Student: The target is an HTH hxlR-type domain-containing protein from bacteria.

Its sequence is: MPVPDGGGCGADHATSEVRRVLDRVGDKWSVLILGTLSGGPLRFTELLHGISGISQRMLTLNLRQLERDGLVSRTVHAVVPPRVDYELTDLGRTLLPPVLALVQWAMENTDEIQGHREGFDAQAAGGQA

The starting minibinder is: MEKEKLLRRLEKREKTLEKFKERNPGKFNFEEDGDHPLSEEAQILLTAMRTVKNEIRYVRAQQ

Folding the sequences together gives this model.
């Protein structure tokens, strides 16, 4: 029996909007797409071939989400055959410095994080007799 | 953020990422052609390095 009001309410809209931005900066494909577009407009196939390991489905889904959030724009040029370009919006470009800061932090601290993970995993595996 | 502050941050980040690549060549010696897929870490770093250079160029061109 479905409950129409959902029951999971309580989060305000401001919290939801911050969560969405955090989801984008925490998503590998979104970060790679934004970075790849930093050099200017690209076609879908250029993005597909420029991002190692991304599938057509993942690229399509991420581009739609980025467009919905106003970070990427999609332009159809009226030529034959039609040309479709994806480009960072002004808003999308302002996200690049924060994303770069996060990536740098991760790279600077990766060895320390890995050491902590190995220590945790060794204790969890019951390394003591 | 003021243009000059942003440029200084981006230029410092560029140097930091370049030093990281220099100190870790084994992590990033993959060819960028289609024969050998980049490791996830290599792709992220190389994309970040291109992005910081593009942002510096972009910010310098603004008036």
């Amino acid at each position: 029996m479905p409950v129409p009001d959902g029951g999971g309410c309580g989060a305000d809209h401001a919290t939801s909007e911050v969560r969405r931005v955090l989801d984008r900066v925490g998503d590998k494909w979104s970060v790679l797409i934004l970075g790849t577009l930093s050099g200017g407009p690209l076609r879908f196939t250029e993005l597909l071939h420029g991002i190692s390991g991304i599938s057509q489905r993942m690229l399509t889904l991420n581009l739609r989400q980025l467009e919905r959030d106003g970070l990427v724009s999609r332009t159809v040029h009226a030529v034959v055959p039609p040309r479709v370009d994806y480009e960072l919006t002004d808003l999308g470009r302002t996200l690049l410095p924060p994303v770069l800061a996060l990536v740098q932090w991760a790279m600077e601290n990766t060895d320390e994080i890995q050491g902590h993970r190995e220590g945790f995993d060794a204790q969890a595996a019951g390394g003591q007799a | 953020m003021e243009k000059e502050k942003l440029l200084r941050r981006l230029e410092k980040r560029e140097k930091t990422l370049e030093k990281f690549k220099e100190r870790n060549p084994g992590k990033f010696n993959f060819e960028e052609d289609g024969d050998h897929p980049l490791s996830e870490e290599a792709q992220i770093l190389l994309t970040a390095m291109r992005t910081v250079k593009n942002e510096i160029r972009y910010v310098r061109a603004q008036q």

Tutor: All the structures and effects on binding discussed here are computed predictions, with no laboratory measurement behind them.

Student: What happens with the binder mutations L6→V, R13→Q and E55→W?

Tutor: This variant is computed to be strongly unfavorable. In the starting binder, L6 rests on target P97, R13 lies against target L100 and A101 and hydrogen-bonds to Q104, and E55 forms a salt bridge with target R93. Tryptophan cannot keep that charge pairing, and the shorter side chains may lose reach. The variant has no reliable placement on the target, though, so these are only inferences.

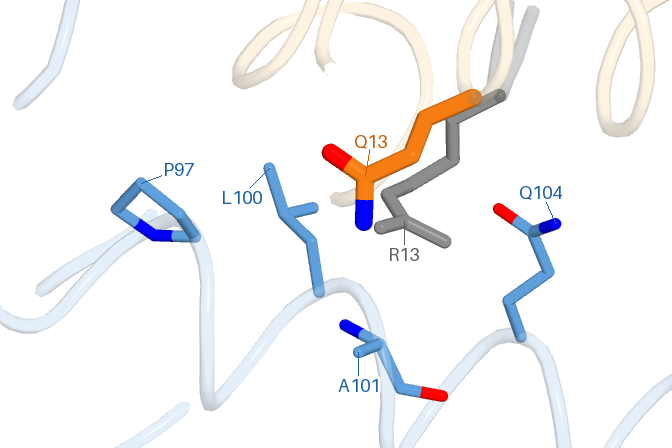
Binder R13→Q near target P97, L100, A101 and Q104, with the old side chain gray, the new one orange and target residues blue. In every panel, a dashed line is a polar contact in that particular model; some don't hold up in repeat predictions, and the text doesn't count them.

Student: How about L10→I, E40→R and Y58→K?

Tutor: The computed effect is very unfavorable. Binder E40 originally pairs with target K28, Y58 leans on target R93, and L10 grazes target L100. The mutations would put positive charges beside both K28 and R93. Repulsion is plausible, but the modelled complex is too uncertain to show it.

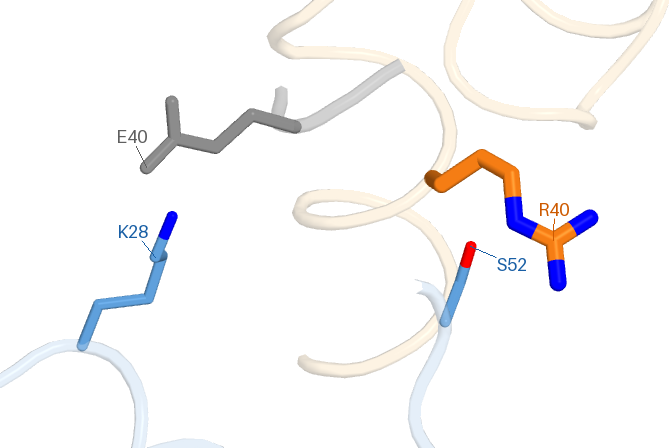
Binder E40→R, overlaid on the earlier pose, beside target K28 and S52.

Student: And R13→M, F20→Y and E55→Q?

Tutor: They are computed to be neutral, so the starting sequence remains the working design. Binder M13 keeps contact with target L100, A101 and Q104 without arginine's hydrogen bond, and Y20 meets target M107 as phenylalanine does. Binder Q55 trades the salt bridge for a hydrogen bond to the backbone of target R93. Neither original charge appears essential in this combination.

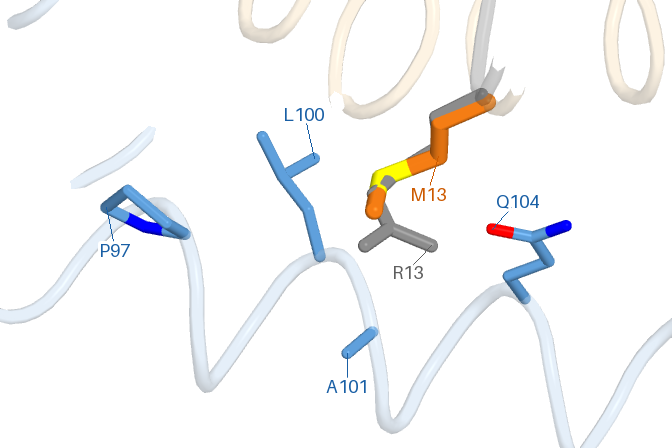
Binder R13→M with target P97, L100, A101 and Q104.

Student: What do L38→P, A48→M and E55→R do?

Tutor: Together they are computed to be highly unfavorable. Beforehand, binder loop residue L38 just reaches target S52, and A48 sits at the edge of target L100 and V103. No dependable arrangement emerges afterward. Arginine at binder position 55 may repel target R93, while methionine could crowd the interface and proline could strain the loop.

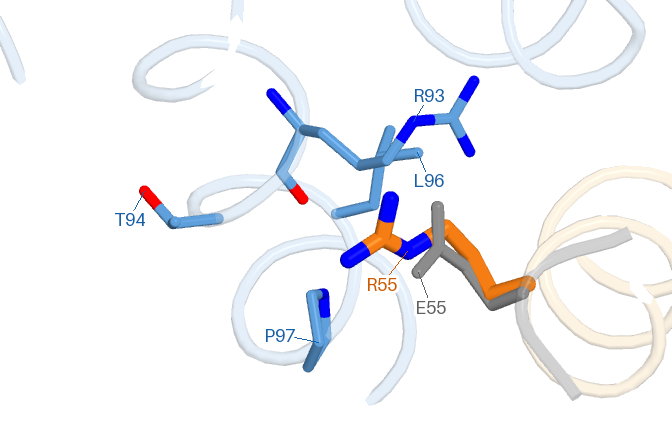
Binder E55→R, overlaid on the earlier pose, near target R93, T94, L96 and P97.

Student: What about L10→F, L38→R and R50→E?

Tutor: The prediction is essentially unchanged, and the mutations are not kept. On the binder's first helix, the larger F10 reaches target P97 and L100. Binder positions 38 and 50 lose their faint contacts with target S52 and S38, respectively, which suggests that those contacts contribute little.

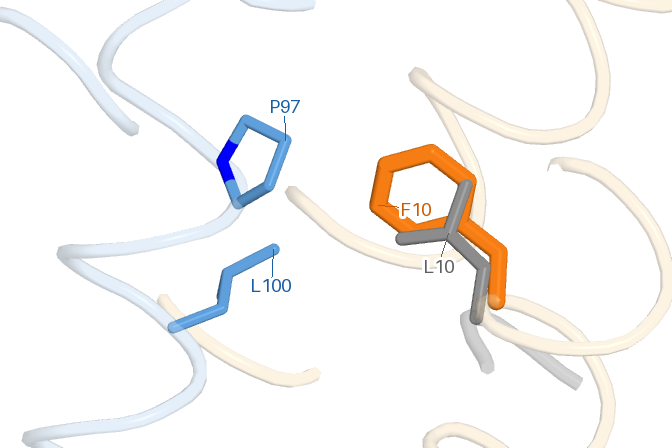
Binder L10→F next to target P97 and L100.

Student: How does a variant with E40→D, E41→I and Y58→L fare?

Tutor: It is computed to be markedly unfavorable. Binder D40 retains the salt bridge to target K28, but I41 loses a light touch on target M107 and T110, and L58 only brushes target R93, where tyrosine lies firmly against it. Binder T51 and E55 also slip from target G35 and L96, respectively. The second helix may be seated less well, though no single mutation can be blamed.

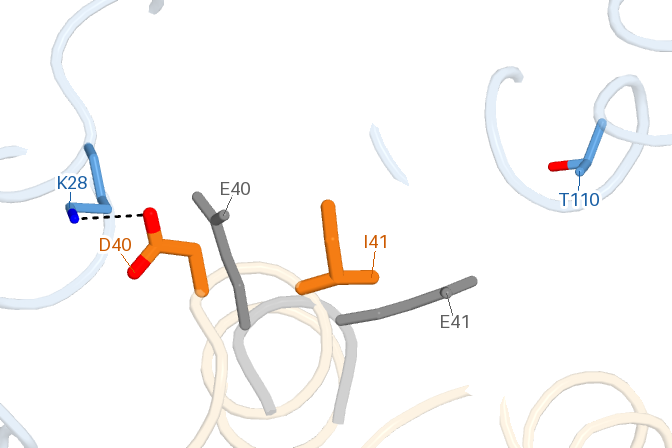
Binder E40→D and E41→I with target K28 and T110.

Student: Suppose the mutations are K27→M, I44→R and T51→I.

Tutor: That set is computed to be severely unfavorable. In the working design, K27 pairs with target D111, I44 covers target V103 and M107, and T51 hydrogen-bonds to the backbone of target G35. The variant cannot be placed with confidence. Chemically, it removes a charge partner and a hydroxyl group and brings a charge to a nonpolar patch, any of which could hurt.

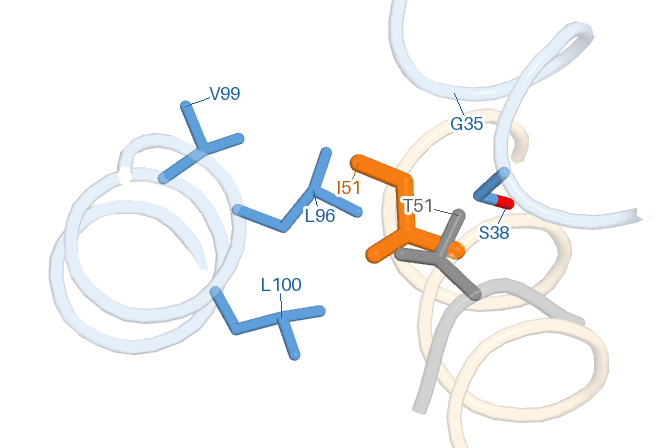
Binder T51→I among target G35, S38, L96, V99 and L100.

Student: What comes of R50→M, V52→A and E55→Q?

Tutor: This variant is computed to be favorable and becomes the working design. Binder Q55 replaces the salt bridge with hydrogen bonds to both the backbone and side chain of target R93, while binder Y58 gains one to target D90. Binder M50 skims target G35 and T36 as well as S38, and the smaller A52 eases away from target L100. The new hydrogen bonds may help, but E55→Q also appears in a neutral variant, so the credit belongs to the combination.

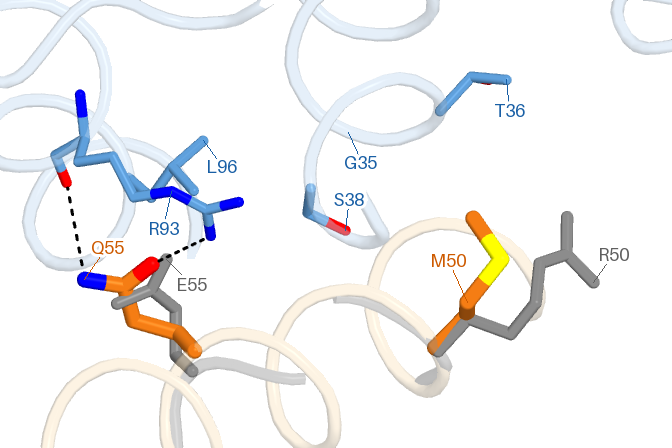
Binder E55→Q and R50→M with target G35, T36, S38, R93 and L96.

Student: From there, what about F20→Y, N29→A and L45→V?

Tutor: The result is computed to be unfavorable. Binder positions 20 and 45 still meet target M107, and loop position 29 has no lasting contact either way. Elsewhere, binder L17 shifts from target Q104 to M107, L10 leaves target P97, and K27 loses its salt bridge to target D111. The cost may be indirect, since contacts at the mutated positions do not explain it.

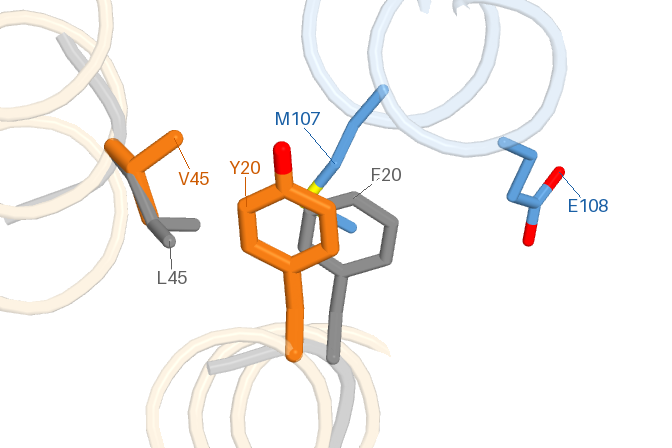
Binder F20→Y and L45→V near target M107 and E108.

Student: And R13→F, L17→F and F20→Y?

Tutor: These are computed to be favorable, and all three join the working design. Binder F13 gives up arginine's hydrogen bond and spreads across target L100, V103, Q104 and M107. Binder position 17 moves from target Q104 to M107, and Y20 reaches target T110 as well as M107. Binder T16 also gains hydrogen bonds to target Q104 and E108.

Aromatic rings on successive helical turns plausibly suit this largely nonpolar surface, outweighing losses such as binder K27's salt bridge. Their separate contributions are unresolved.

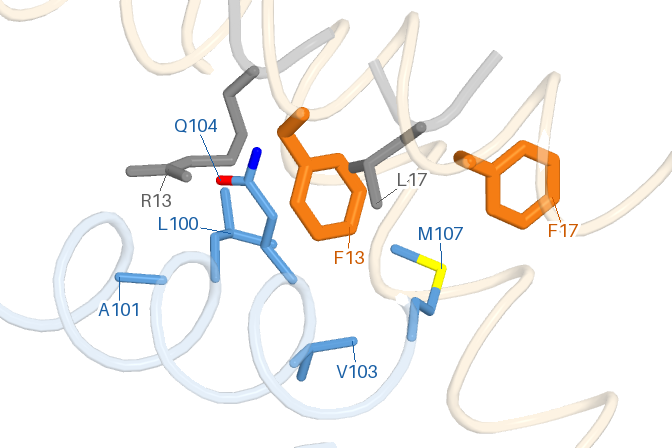
Binder R13→F and L17→F against target L100, A101, V103, Q104 and M107.

Student: What is the effect of E31→D, G34→P and H36→T?

Tutor: It is computed to be neutral, leaving the working design as it is. All three lie in the binder's loop and make no sustained target contact before or after. Binder R23 gains a hydrogen bond to the backbone of target M107, without evident benefit.

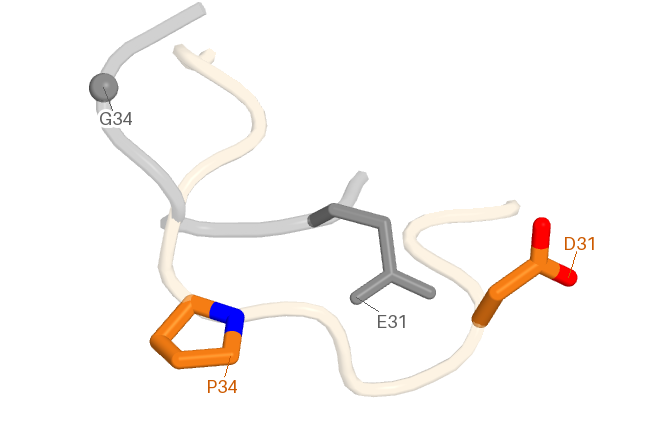
Binder E31→D and G34→P, with the old binder overlaid on the new pose and no target residue close enough to draw.

Student: How do R9→E, E32→F and T47→I compare?

Tutor: They make little computed difference and are not carried forward. Binder position 9 still grazes target Q104, and position 32 stays out of the interface. Binder I47 sits against target L32 and G35 just as threonine does, so a branched shape may matter more there than a hydroxyl.

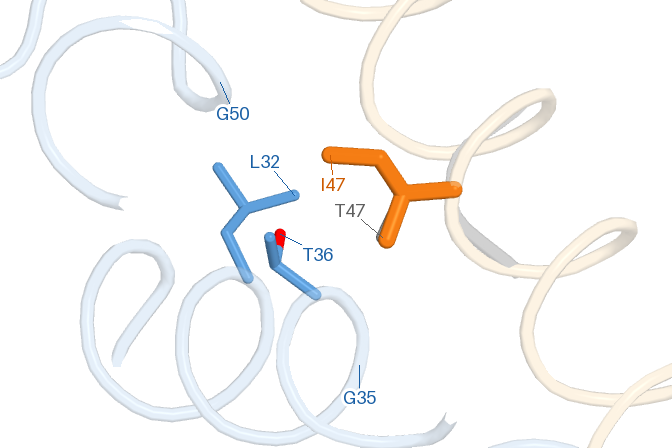
Binder T47→I beside target L32, G35, T36 and G50.

Student: What about L45→Y, M50→L and Y58→Q?

Tutor: The combination is computed to be unfavorable. Binder Y45 adds target V103 to its contact with M107, but L50 no longer skims target G35 and T36. Binder Q58 leaves target R93 for the backbone of target S38, and Q55 loses its hydrogen bond to R93. A looser hold around that arginine may outweigh the added packing.

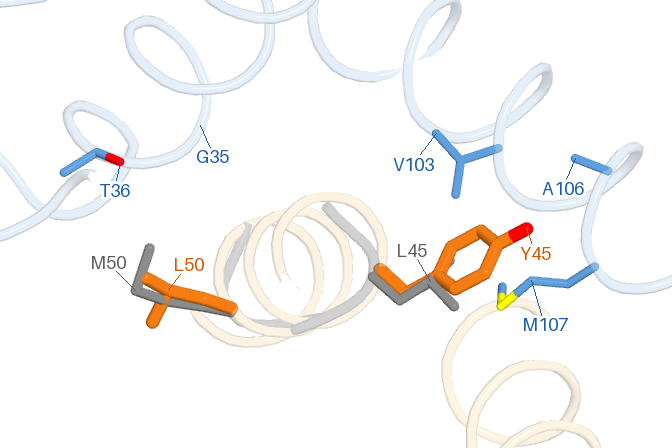
Binder L45→Y and M50→L with target G35, T36, V103, A106 and M107.

Student: And if the binder carries K12→R, F17→L and A48→L?

Tutor: That is computed to be unfavorable. Binder R12 meets target Q104 more fully, L17 still touches target M107, and L48 extends to target V31, L100 and V103, where alanine makes little contact. However, binder T16 loses its hydrogen bond to target E108, and Y20 leaves target T110. Added bulk at 48 or the missing ring at 17 may shift the first helix.

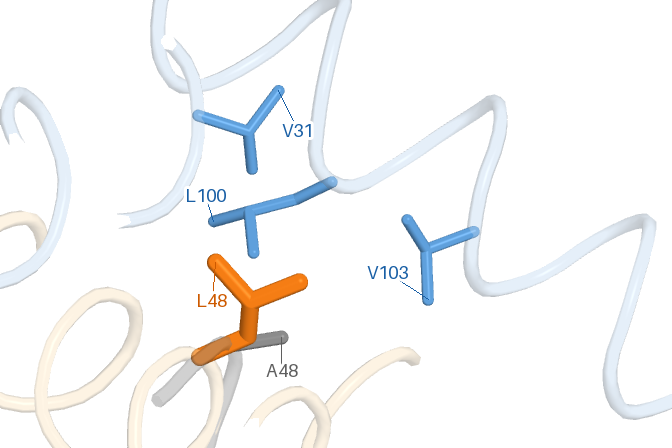
Binder A48→L among target V31, L100 and V103.

Student: What happens with F17→L, Y20→F and R23→K?

Tutor: The computed outcome is unfavorable. Binder L17 and F20 both stay on target M107, and K23 forms a new salt bridge with target D111. Yet the contact with target T110 disappears, as does binder T16's hydrogen bond to target E108. Both variants with F17→L share these losses, hinting that the ring helps position its neighbors.

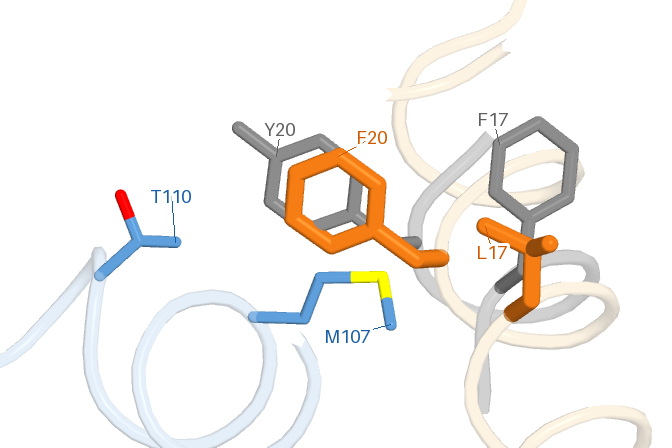
Binder Y20→F and F17→L near target M107 and T110.

Student: How about R9→P, Y20→Q and Y58→R?

Tutor: This variant is computed to be unfavorable too. Binder Q20 keeps target M107 but loses T110, and R58 brings a positive charge close to target R93. Binder P9 still brushes target Q104, but proline tends to disturb helices, which might explain why nearby L6 leaves target P97.

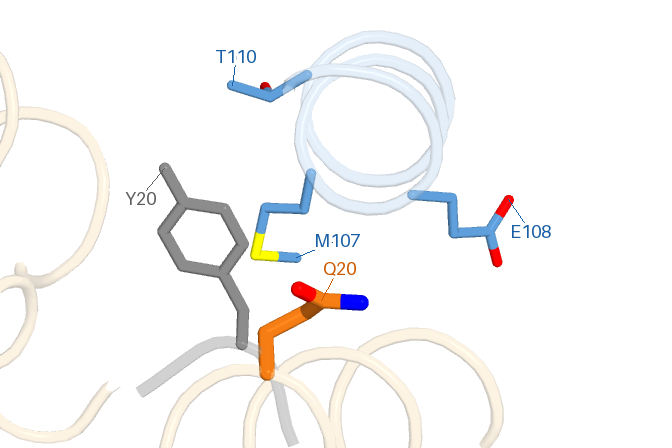
Binder Y20→Q with target M107, E108 and T110.

Student: What do L10→F, T16→N and A52→M give?

Tutor: They are computed to be strongly unfavorable. Binder T16 hydrogen-bonds to target Q104 and E108 and nestles against M107, whereas N16 hardly reaches any of them. Binder M52 presses on target L100, while F10 has no stable contact. Since L10→F is tolerated in an earlier variant, the lost hydrogen bonds or crowding at 52 seem likelier causes.

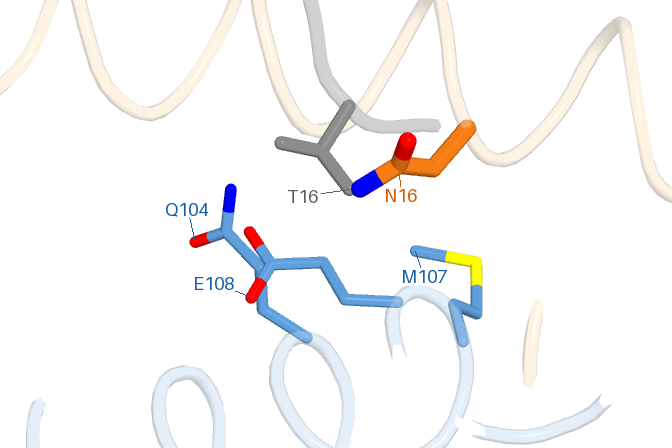
Binder T16→N beside target Q104, M107 and E108.

Student: Which design is best overall?

Tutor: It is the working design carrying R13→F, L17→F, F20→Y, R50→M, V52→A and E55→Q, which is computed to be far more favorable than the start and has a confidently predicted interface.

Its sequence is: MEKEKLLRRLEKFEKTFEKYKERNPGKFNFEEDGDHPLSEEAQILLTAMMTAKNQIRYVRAQQ

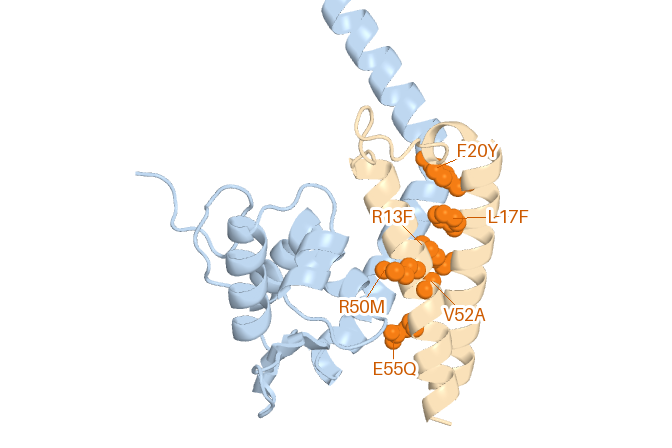
The whole final complex, with the target pale blue, the binder pale orange and side chains that differ from the start as orange spheres.

Student: So what does this target want from a binder?

Tutor: The predictions favor nonpolar packing bordered by hydrogen bonds. On the binder's first helix, aromatic F13, F17 and Y20 cover the target surface from L100 to T110, converging on M107. Small, polar T16 bonds to target Q104 and E108, and L6 rests on target P97.

On the second helix, they favor keeping acidic E40 by target K28, leucine at 45 against target M107, and a branched side chain at 47 against target L32. Polar Q43, T51 and N54 hydrogen-bond to target S52, G35 and S38, respectively, while neutral Q55 and aromatic Y58 hold target R93.

Because the mutations come in groups, the cautions are inferences. The predictions argue against positive charges facing target K28 or R93, a charge on the patch around target V103 and M107, bulky residues at binder positions 48 and 52, proline within the first helix, and giving up the hydrogen bonds of binder T16 or T51.